# Editing a minibinder against a C-type lectin

The target was C-type lectin domain family 4 member K isoform X2, from Metatheria.

Target sequence: MAPQTERDLQGKNDQLERAKVSNTALQLQNQILIQRISERDIVHGENLYYFSCGKRSWEAAEQFCVSRGSHLTSVTSVEEQNFLYKKANGTYYWIGLSNQNDSGWQWTDGTPYNEAKSKEFWAIGKPSSDNDNNCVHFWANTQKSWNNFLCIFSSQFICKWSCESSGMCRNI

Starting minibinder: MKLTESQKKSYKKHLKEAVEQLLKSDDPNEQEGIEDHSEDILKYLGIKNAPEVMAYARETGDADEFMEKVDELVN

Computed backbone of the complex, before any changes:
């Protein structure tokens, strides 16, 4: 047996064992990250949602979502609305819709506001014409669940990530 | 925190609407959420015993009577 060939095989075996250890460590890290995401985060469709336990003003809630690489959630379809209001289950959550500085209703994530589609989601008699009710939250366990209210009020809130842009929905 | 008179009106209007929803609800989870939300509004209005004040909503079963009590406490 040639001693040099035996040393080459030993070197390849050592490399293989290090790769196995590194792969196992990465798999464990991924499981821990998935667990942290899934404890408060919910995958639905192509999006990940965080329903907060804590309460913040609308602006502070948006800043929290942005610090996590997201925004307060938009609502772009009847299917998304139905998922969100049922998950909110009558509890009050800020969403990413505001009308500050007389700019008209705008989504913080840049989604165009669609007035015709949104008629189905505003609560009966809303949006109110009251001054300063410039931020929107869920307030009822029904499809017509949007209420505009004072942005300084502290409420729970919903952040939204796209699964494609975040990479956070793999293996969920 | 000092609220403007416009902000007080908005809080009171929303509180009444929330209590109307509370009194119509037969879902305990929805009721709990509405009560928690309404207690926060009462605290913003400066009412320190919010849970005790919310009990009047259930006792009376009437949002207008509840708001009369709130108006007494705020004024």
């Amino acid at each position: 047996m040639a001693p040099q060939t035996e040393r080459d095989l030993q070197g390849k075996n050592d490399q293989l064992e290090r790769a196995k250890v590194s792969n196992t460590a990465l798999q464990l890290q991924n499981q821990i990250l998935i667990q942290r995401i899934s404890e408060r985060d919910i995958v639905h469709g192509e999006n990940l949602y965080y329903f907060s336990c804590g309460k913040r003003s609308w602006e502070a809630a948006e800043q929290f979502c942005v610090s996590r690489g997201s925004h307060l959630t938009s609502v772009t379809s009847v299917e998304e609305q139905n998922f969100l209001y049922k998950k909110a289950n009558g509890t009050y959550y800020w969403i990413g819709l505001s009308n500050q500085n007389d700019s008209g209703w705008q989504w913080t994530d840049g989604t165009p506001y669609n007035e015709a589609k949104s008629k189905e989601f505003w609560a009966i008699g809303k949006p109110s014409s009251d001054n300063d009710n410039n931020c929107v939250h869920f307030w009822a366990n029904t499809q017509k669940s949007w209420n505009n209210f004072l942005c300084i009020f502290s409420s729970q809130f919903i952040c939204k990530w796209s699964c494609e842009s975040s990479g956070m929905c793999r293996n969920i | 925190m000092k609220l403007t008179e416009s902000q007080k009106k908005s809080y009171k209007k929303h509180l009444k609407e929330a209590v109307e929803q509370l009194l119509k609800s037969d879902d305990p989870n929805e009721q709990e959420g509405i009560e928690d939300h309404s207690e926060d509004i009462l605290k913003y209005l400066g009412i320190k015993n919010a849970p005790e004040v919310m009990a009047y909503a259930r006792e009376t079963g009437d949002a207008d009577e509840f708001m009369e009590k709130v108006d007494e406490l705020v004024n």

Every structure and binding verdict here comes from computation, not experiment.

## Round 1: p.Ser10Thr/p.Glu30Lys

The binder's Ser10, in helix 1, hydrogen-bonded to the target's Asn133 and rested on its Leu150. Glu30, in helix 2, grazed target Asn141.

The pair was computed to be unfavorable, so the starting design remained the current lead. Thr10 touched target Phe149 and Leu150 but lacked the hydrogen bond, a plausible cost. Lys30 still only brushed Asn141.

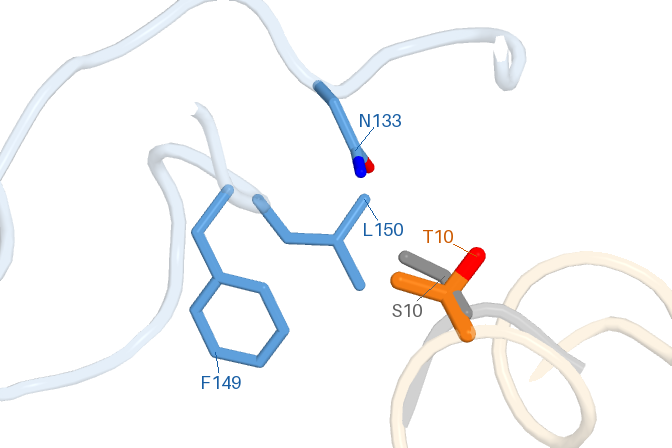
The p.Ser10Thr edit, with the old side chain gray, the new one orange and target Asn133, Phe149 and Leu150 blue. In every panel, a dashed line is a polar contact in that particular model; the description keeps to bonds found in a majority of the models.

## Round 2: p.Glu30Ile/p.Gly33Asn

Both binder positions lay in helix 2, with Glu30 skimming target Asn141 and Gly33 just reaching target Gly90 and Tyr92.

This was a predicted gain, and the variant became the current lead. Ile30 packed against Asn141, while Asn33 lay against target Thr91 and hydrogen-bonded to it. Firmer contact with these loops probably helped, though neither edit was tested alone.

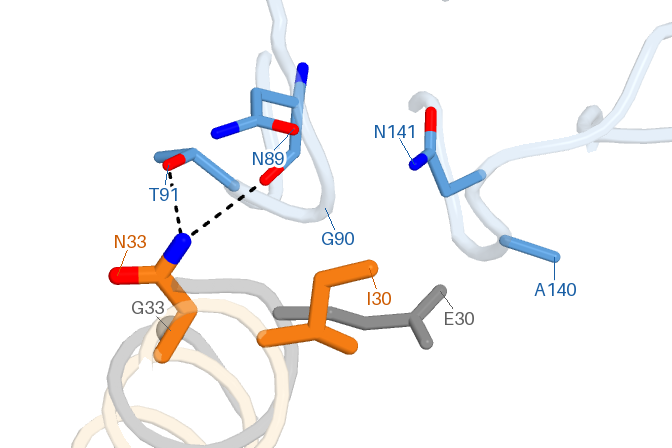
The p.Gly33Asn and p.Glu30Ile edits near target Gly90, Thr91 and Asn141.

## Round 3: p.Glu17Met/p.Asp40Tyr

Glu17, in the binder's helix 1, formed a salt bridge with target Lys126 and touched Trp139. Asp40, in helix 2, paired with target Lys55 and touched Phe153.

The variant ranked far worse and was dropped. No reliable bound arrangement emerged, possibly because neither neutral replacement could balance a lysine's positive charge.

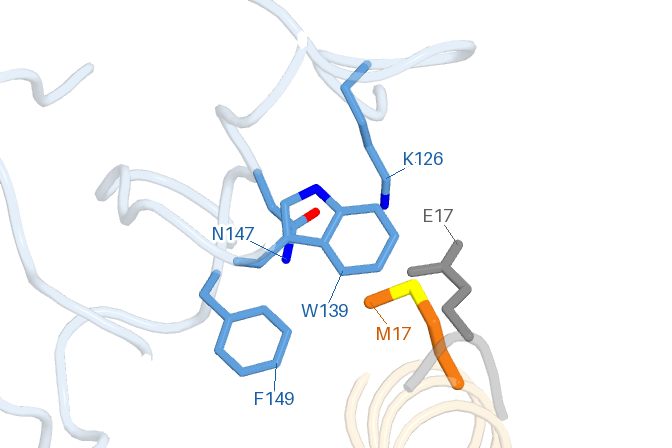
The p.Glu17Met edit beside target Lys126, Trp139 and Phe149.

## Round 4: p.Glu17Gln/p.Asp40Trp

These edits replaced the same binder acids, the partners of target Lys126 and Lys55.

Again the predicted loss was large, and the model could not place the binder with confidence. Glutamine keeps glutamate's shape without its charge, which suggested that charge mattered, although tryptophan's bulk could also have been responsible.

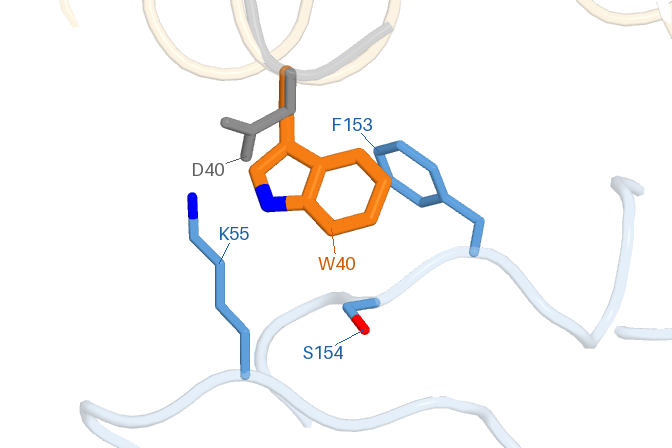
The p.Asp40Trp variant laid onto the earlier pose, near target Lys55, Phe153 and Ser154.

## Round 5: p.Ser10Phe/p.Asn33Tyr

The binder's Ser10 and Asn33 hydrogen-bonded to target Asn133 and Thr91, respectively.

The variant underperformed badly in silico and was discarded. Its position on the target was too uncertain to read contacts from. Large aromatic rings may not have fitted where small polar side chains had sat.

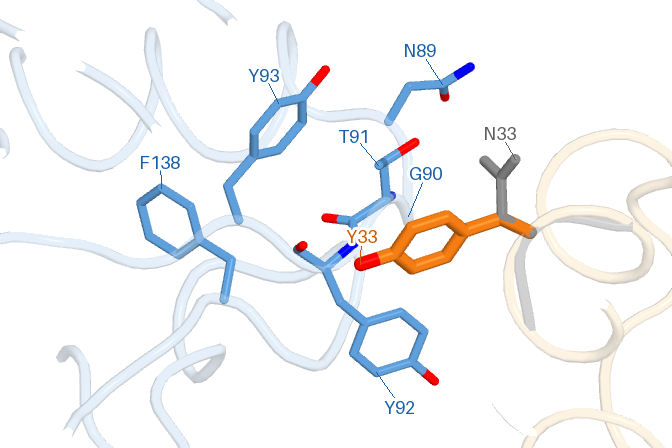
The p.Asn33Tyr variant laid onto the earlier pose, near target Gly90, Thr91 and Tyr92.

## Round 6: p.Leu3Gly/p.Gln21Leu

Leu3, in a binder loop, grazed target Ile152. Gln21, in helix 1, hydrogen-bonded to target Tyr92 and leaned on Trp139.

The edits were predicted to be tolerated, with no real change in rank, and were not kept. Gly3 made no lasting contact, and Leu21 retained only the Trp139 packing. The binder's Ile34 also left Tyr92. The lost contacts apparently mattered little, or leucine's fit against the ring offset them.

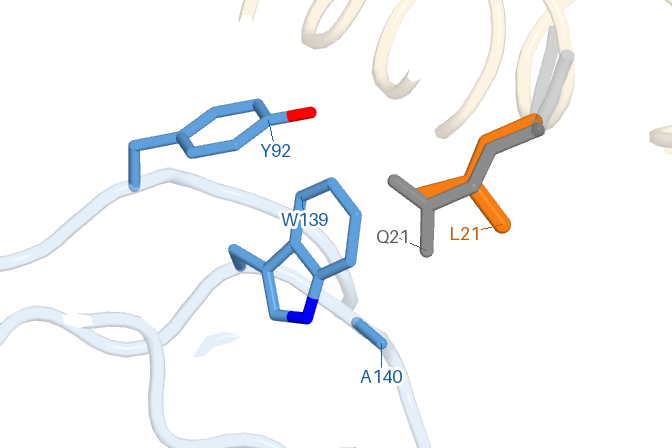
The p.Gln21Leu edit beside target Tyr92, Trp139 and Ala140.

## Round 7: p.His37Met/p.Ile47Val

His37, in the binder's helix 2, packed against target Tyr92 and Phe153. Ile47 sat in a loop with no persistent target contact.

The variant outperformed the current lead in silico and replaced it. Met37 touched both rings, and Val47 stayed clear of the target. The binder's His14 traded its hydrogen bond to target Asn147 for bonding and packing with Tyr92, while binder Ile34 lost contact with that tyrosine. Flexible, nonpolar methionine may have suited the aromatic surface, but its effect was not isolated.

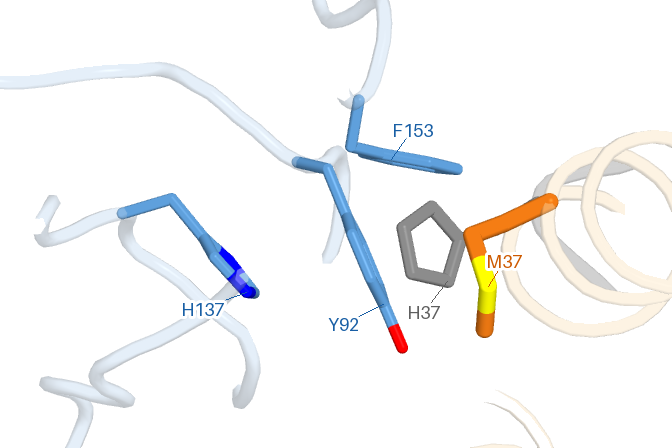
The p.His37Met edit among target Tyr92, His137 and Phe153.

## Round 8: p.Ser6Leu/p.Ala18Asp

In the binder's helix 1, Ser6 brushed target Asn131 and Asp132, and Ala18 lightly touched target Tyr92 and Trp139.

The result was a predicted loss, leaving the current lead in place. Leu6 grazed only Asn131, while Asp18 hydrogen-bonded to both aromatic residues. However, binder His14 switched its hydrogen bond back to target Asn147, and Met37 lost target Phe153. Burying a charge and disturbing its neighbors may have cost more than the new bonds repaid.

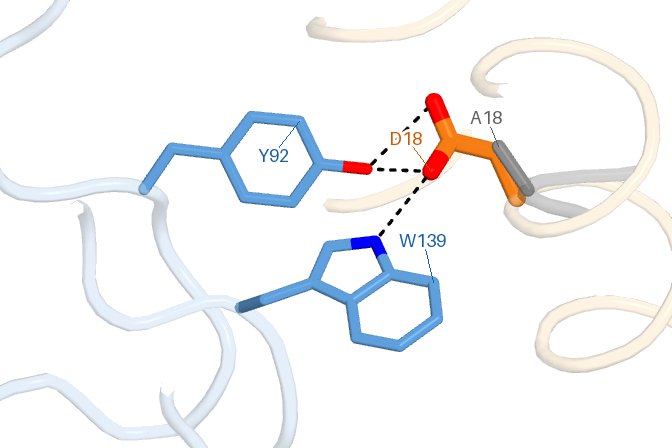
The p.Ala18Asp edit next to target Tyr92 and Trp139.

## Round 9: p.Ser10Glu/p.Ile41Asn

The binder's Ser10 contacted target Asn133 and Leu150, and Ile41, in helix 2, packed against target Phe153.

The pair was predicted to be highly damaging and was rejected. The binder adopted a different pose, with Glu10 at target Lys126 and Trp139, and Asn41 hydrogen-bonded to target Tyr92. Losing a small polar contact and a hydrophobic one together probably undermined the original fit.

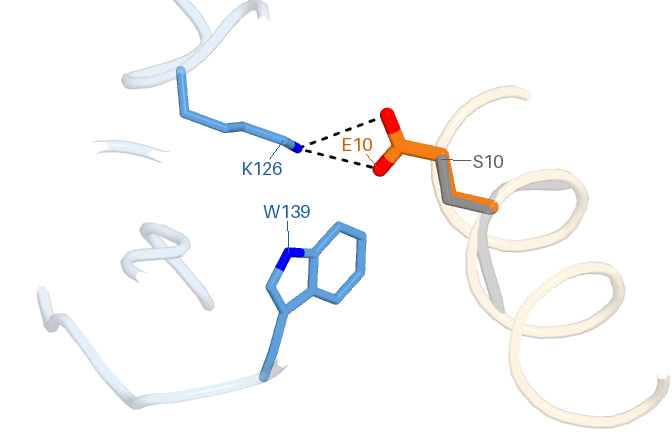
The p.Ser10Glu edit near target Lys126 and Trp139, with the old binder laid onto the new pose.

## Round 10: p.Lys13Thr/p.Ile41Val

Lys13, in the binder's helix 1, formed a salt bridge with target Asp130, while Ile41 rested on target Phe153.

This variant ranked worse and was set aside. Val41 still reached Phe153, but Thr13 had no stable partner. The missing salt bridge was a likely cause, despite new hydrogen bonds from binder Ser6 and Tyr44 to target Asp132 and Ser154, respectively.

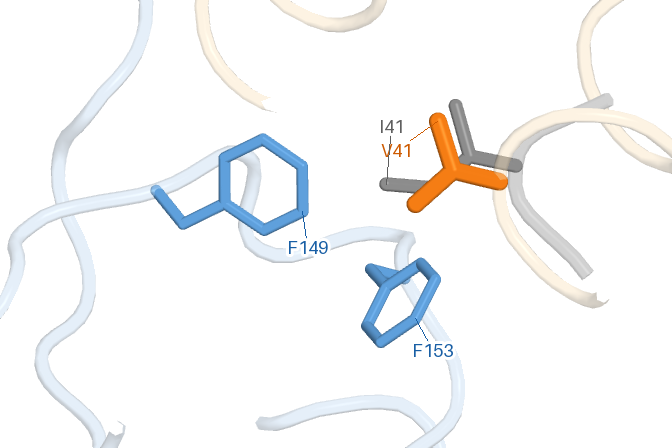
The p.Ile41Val edit near target Phe149 and Phe153.

## Round 11: p.Tyr11Val/p.Ile41Leu

Tyr11, in the binder's helix 1, covered target Phe149, Leu150 and Phe153, sharing the last with binder Ile41.

The computed effect was about neutral, and the current lead stood. Val11 only skimmed Phe149 and Leu150, but Leu41 reached both phenylalanines, and binder Met1 picked up target Ile152. These additions may have compensated for the lost ring.

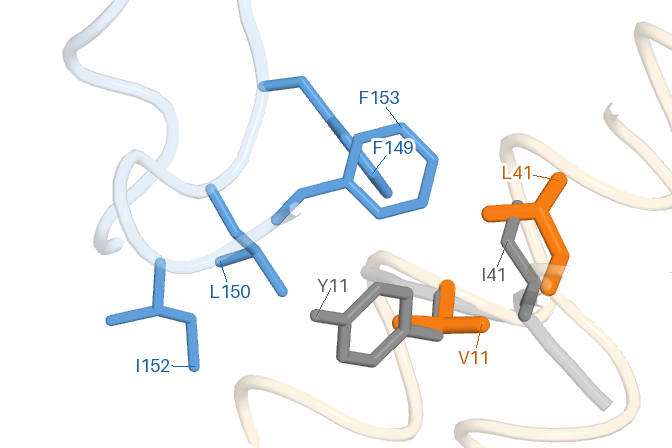
The p.Tyr11Val and p.Ile41Leu edits by target Phe149, Leu150, Ile152 and Phe153.

## Round 12: p.Ile30Arg/p.Asn33Glu

In the current lead, Ile30 lightly touched target Asn89, Gly90 and Asn141. Asn33 packed against Gly90 and Thr91, hydrogen-bonding to the latter.

The combination was computed to be strongly unfavorable and was not kept. Arg30 hydrogen-bonded to the target backbone at Gly90 and Trp139, while Glu33 touched Thr91 without bonding to it. That lost bond, or two charges against these neutral residues, could have explained the drop.

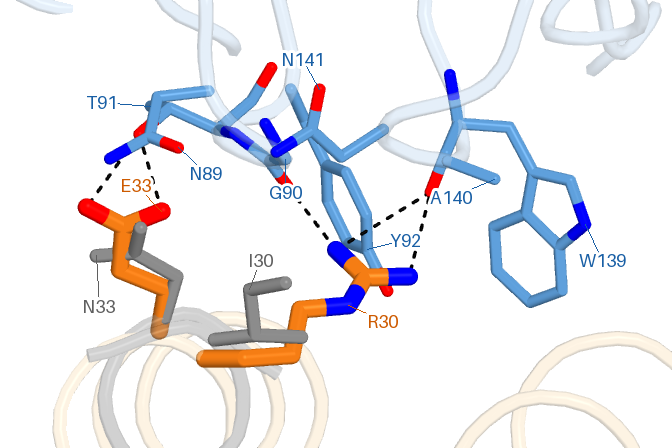
The p.Ile30Arg and p.Asn33Glu edits near target Gly90, Thr91, Trp139 and Asn141.

## Round 13: p.Ser6Ala/p.Ala18Thr

The binder's Ser6 made only glancing contact with target Asn131 and Asp132, as did Ala18 with target Tyr92 and Trp139.

A large predicted loss ruled this variant out. Ala6 had no consistent contact, Thr18 hydrogen-bonded to Tyr92, and binder Met1 and Tyr44 gained contacts. These changes did not explain the decline, though position 18 may have had little room for anything beyond alanine.

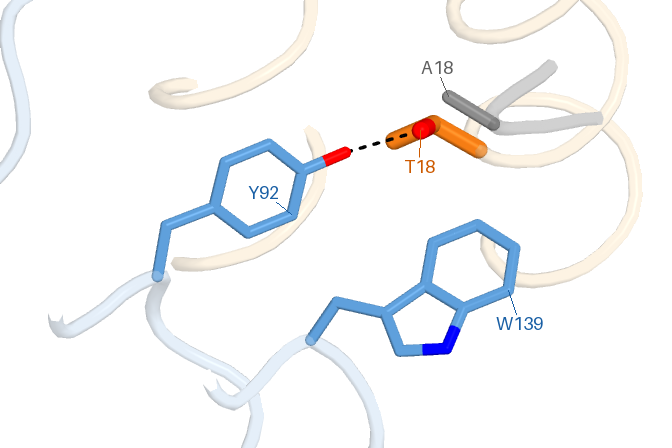
The p.Ala18Thr edit beside target Tyr92 and Trp139.

## Round 14: p.Gln21Met/p.Gln31Ile

The binder's Gln21 lay against target Trp139, whereas Gln31, in helix 2, had no regular target partner.

The pair was predicted to be advantageous and became the current lead. Met21 spanned Trp139 and the neighboring Ala140, a wider reach than leucine had managed. That extra packing may have helped, although Ile31, which stayed off the target, could have contributed indirectly.

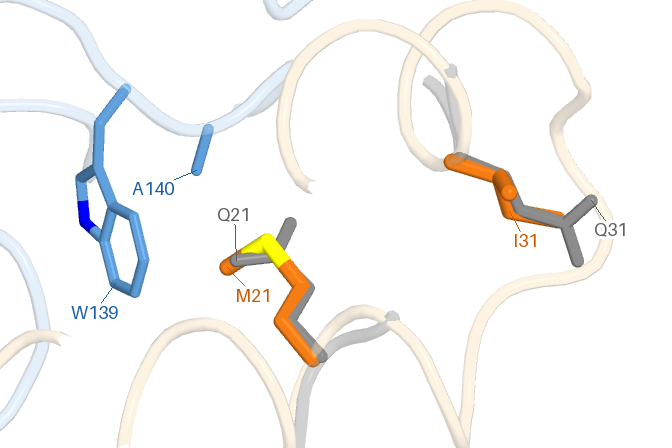
The p.Gln21Met and p.Gln31Ile edits, shown with target Trp139 and Ala140.

## Round 15: p.Leu23His/p.Asp36Glu

Leu23, in the binder's helix 1, had no sustained target contact. Asp36, in helix 2, formed a salt bridge with target Lys55.

The ranking was essentially unchanged, so neither edit was carried forward. His23 stayed out of the interface and Glu36 preserved the bridge, suggesting that either acid could reach the flexible lysine.

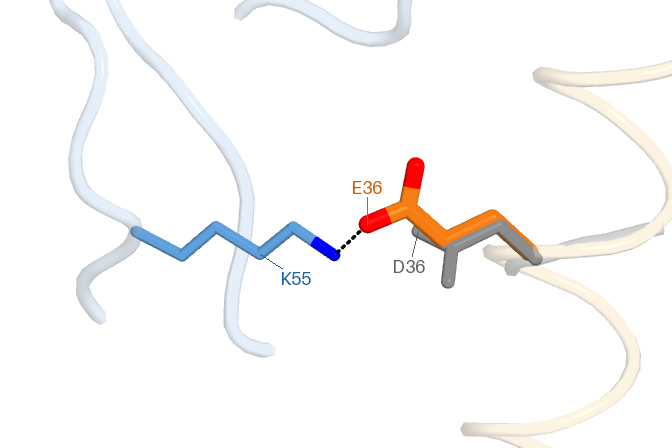
The p.Asp36Glu edit beside target Lys55.

## Round 16: p.Ala18Asp/p.Met21Gln

The binder's Ala18 grazed target Tyr92 and Trp139, and Met21 packed across Trp139 and Ala140.

The variant ranked far worse and was dropped. Asp18 again hydrogen-bonded to both aromatics, while Gln21 lost Ala140. Binder His14 and Glu17 gained contacts, but Asn33 lost target Gly90 and Met37 again lost target Phe153. That repeat suggested aspartate disturbed the nearby packing, with the removal of methionine perhaps adding to the cost.

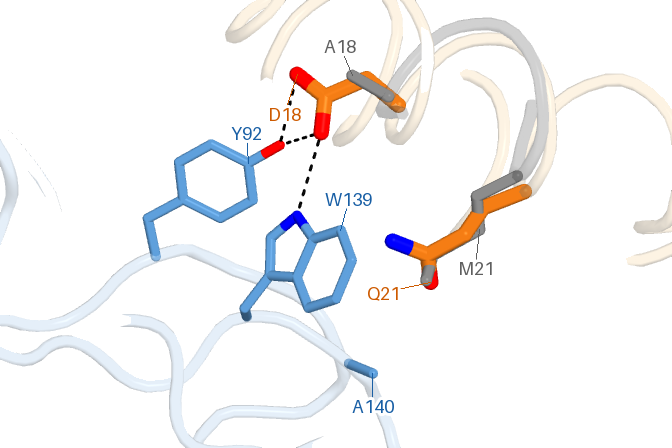
The p.Met21Gln and p.Ala18Asp edits near target Tyr92, Trp139 and Ala140.

## The final design

The best design came from round 14 and carried p.Gln21Met/p.Glu30Ile/p.Gln31Ile/p.Gly33Asn/p.His37Met/p.Ile47Val. It ranked far better than the start, with a confidently predicted interface.

Final sequence: MKLTESQKKSYKKHLKEAVEMLLKSDDPNIIENIEDMSEDILKYLGVKNAPEVMAYARETGDADEFMEKVDELVN

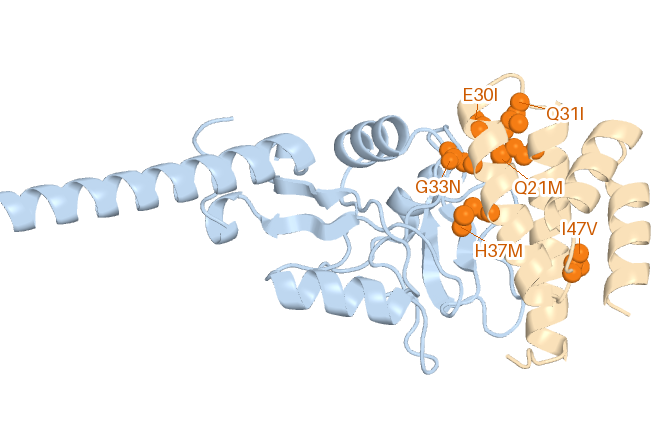
The final complex, with the target pale blue, the binder pale orange and side chains that differ from the start as orange spheres.

## What this target wants

The predictions favor two helices covering the target's Tyr92, Trp139, Phe149, Leu150 and Phe153 with largely nonpolar and aromatic side chains. Binder Tyr11, His14, Met21, Met37, Ile41 and Tyr44 supplied most of that cover, with Gln7 on Leu150. Position 41 appeared to need a hydrophobic residue, and valine at 11 was tolerated alongside Leu41.

Around that patch, they favor matched charges: binder Lys13 for target Asp130, Glu17 for Lys126, and acids at 36 and 40 for Lys55. The target's loops seemed to suit neutral partners, with binder Ser10 bonding to Asn133, Asn33 bonding to Thr91, and Ile30 against Asn141.

The changes to avoid, as far as paired edits can show, are removing those charges, replacing Ser10 or Asn33 with bulky or acidic residues, and putting a larger polar residue in place of Ala18. New hydrogen bonds often appeared in designs that ranked worse, so the predictions favor adding one only where the surrounding fit survives.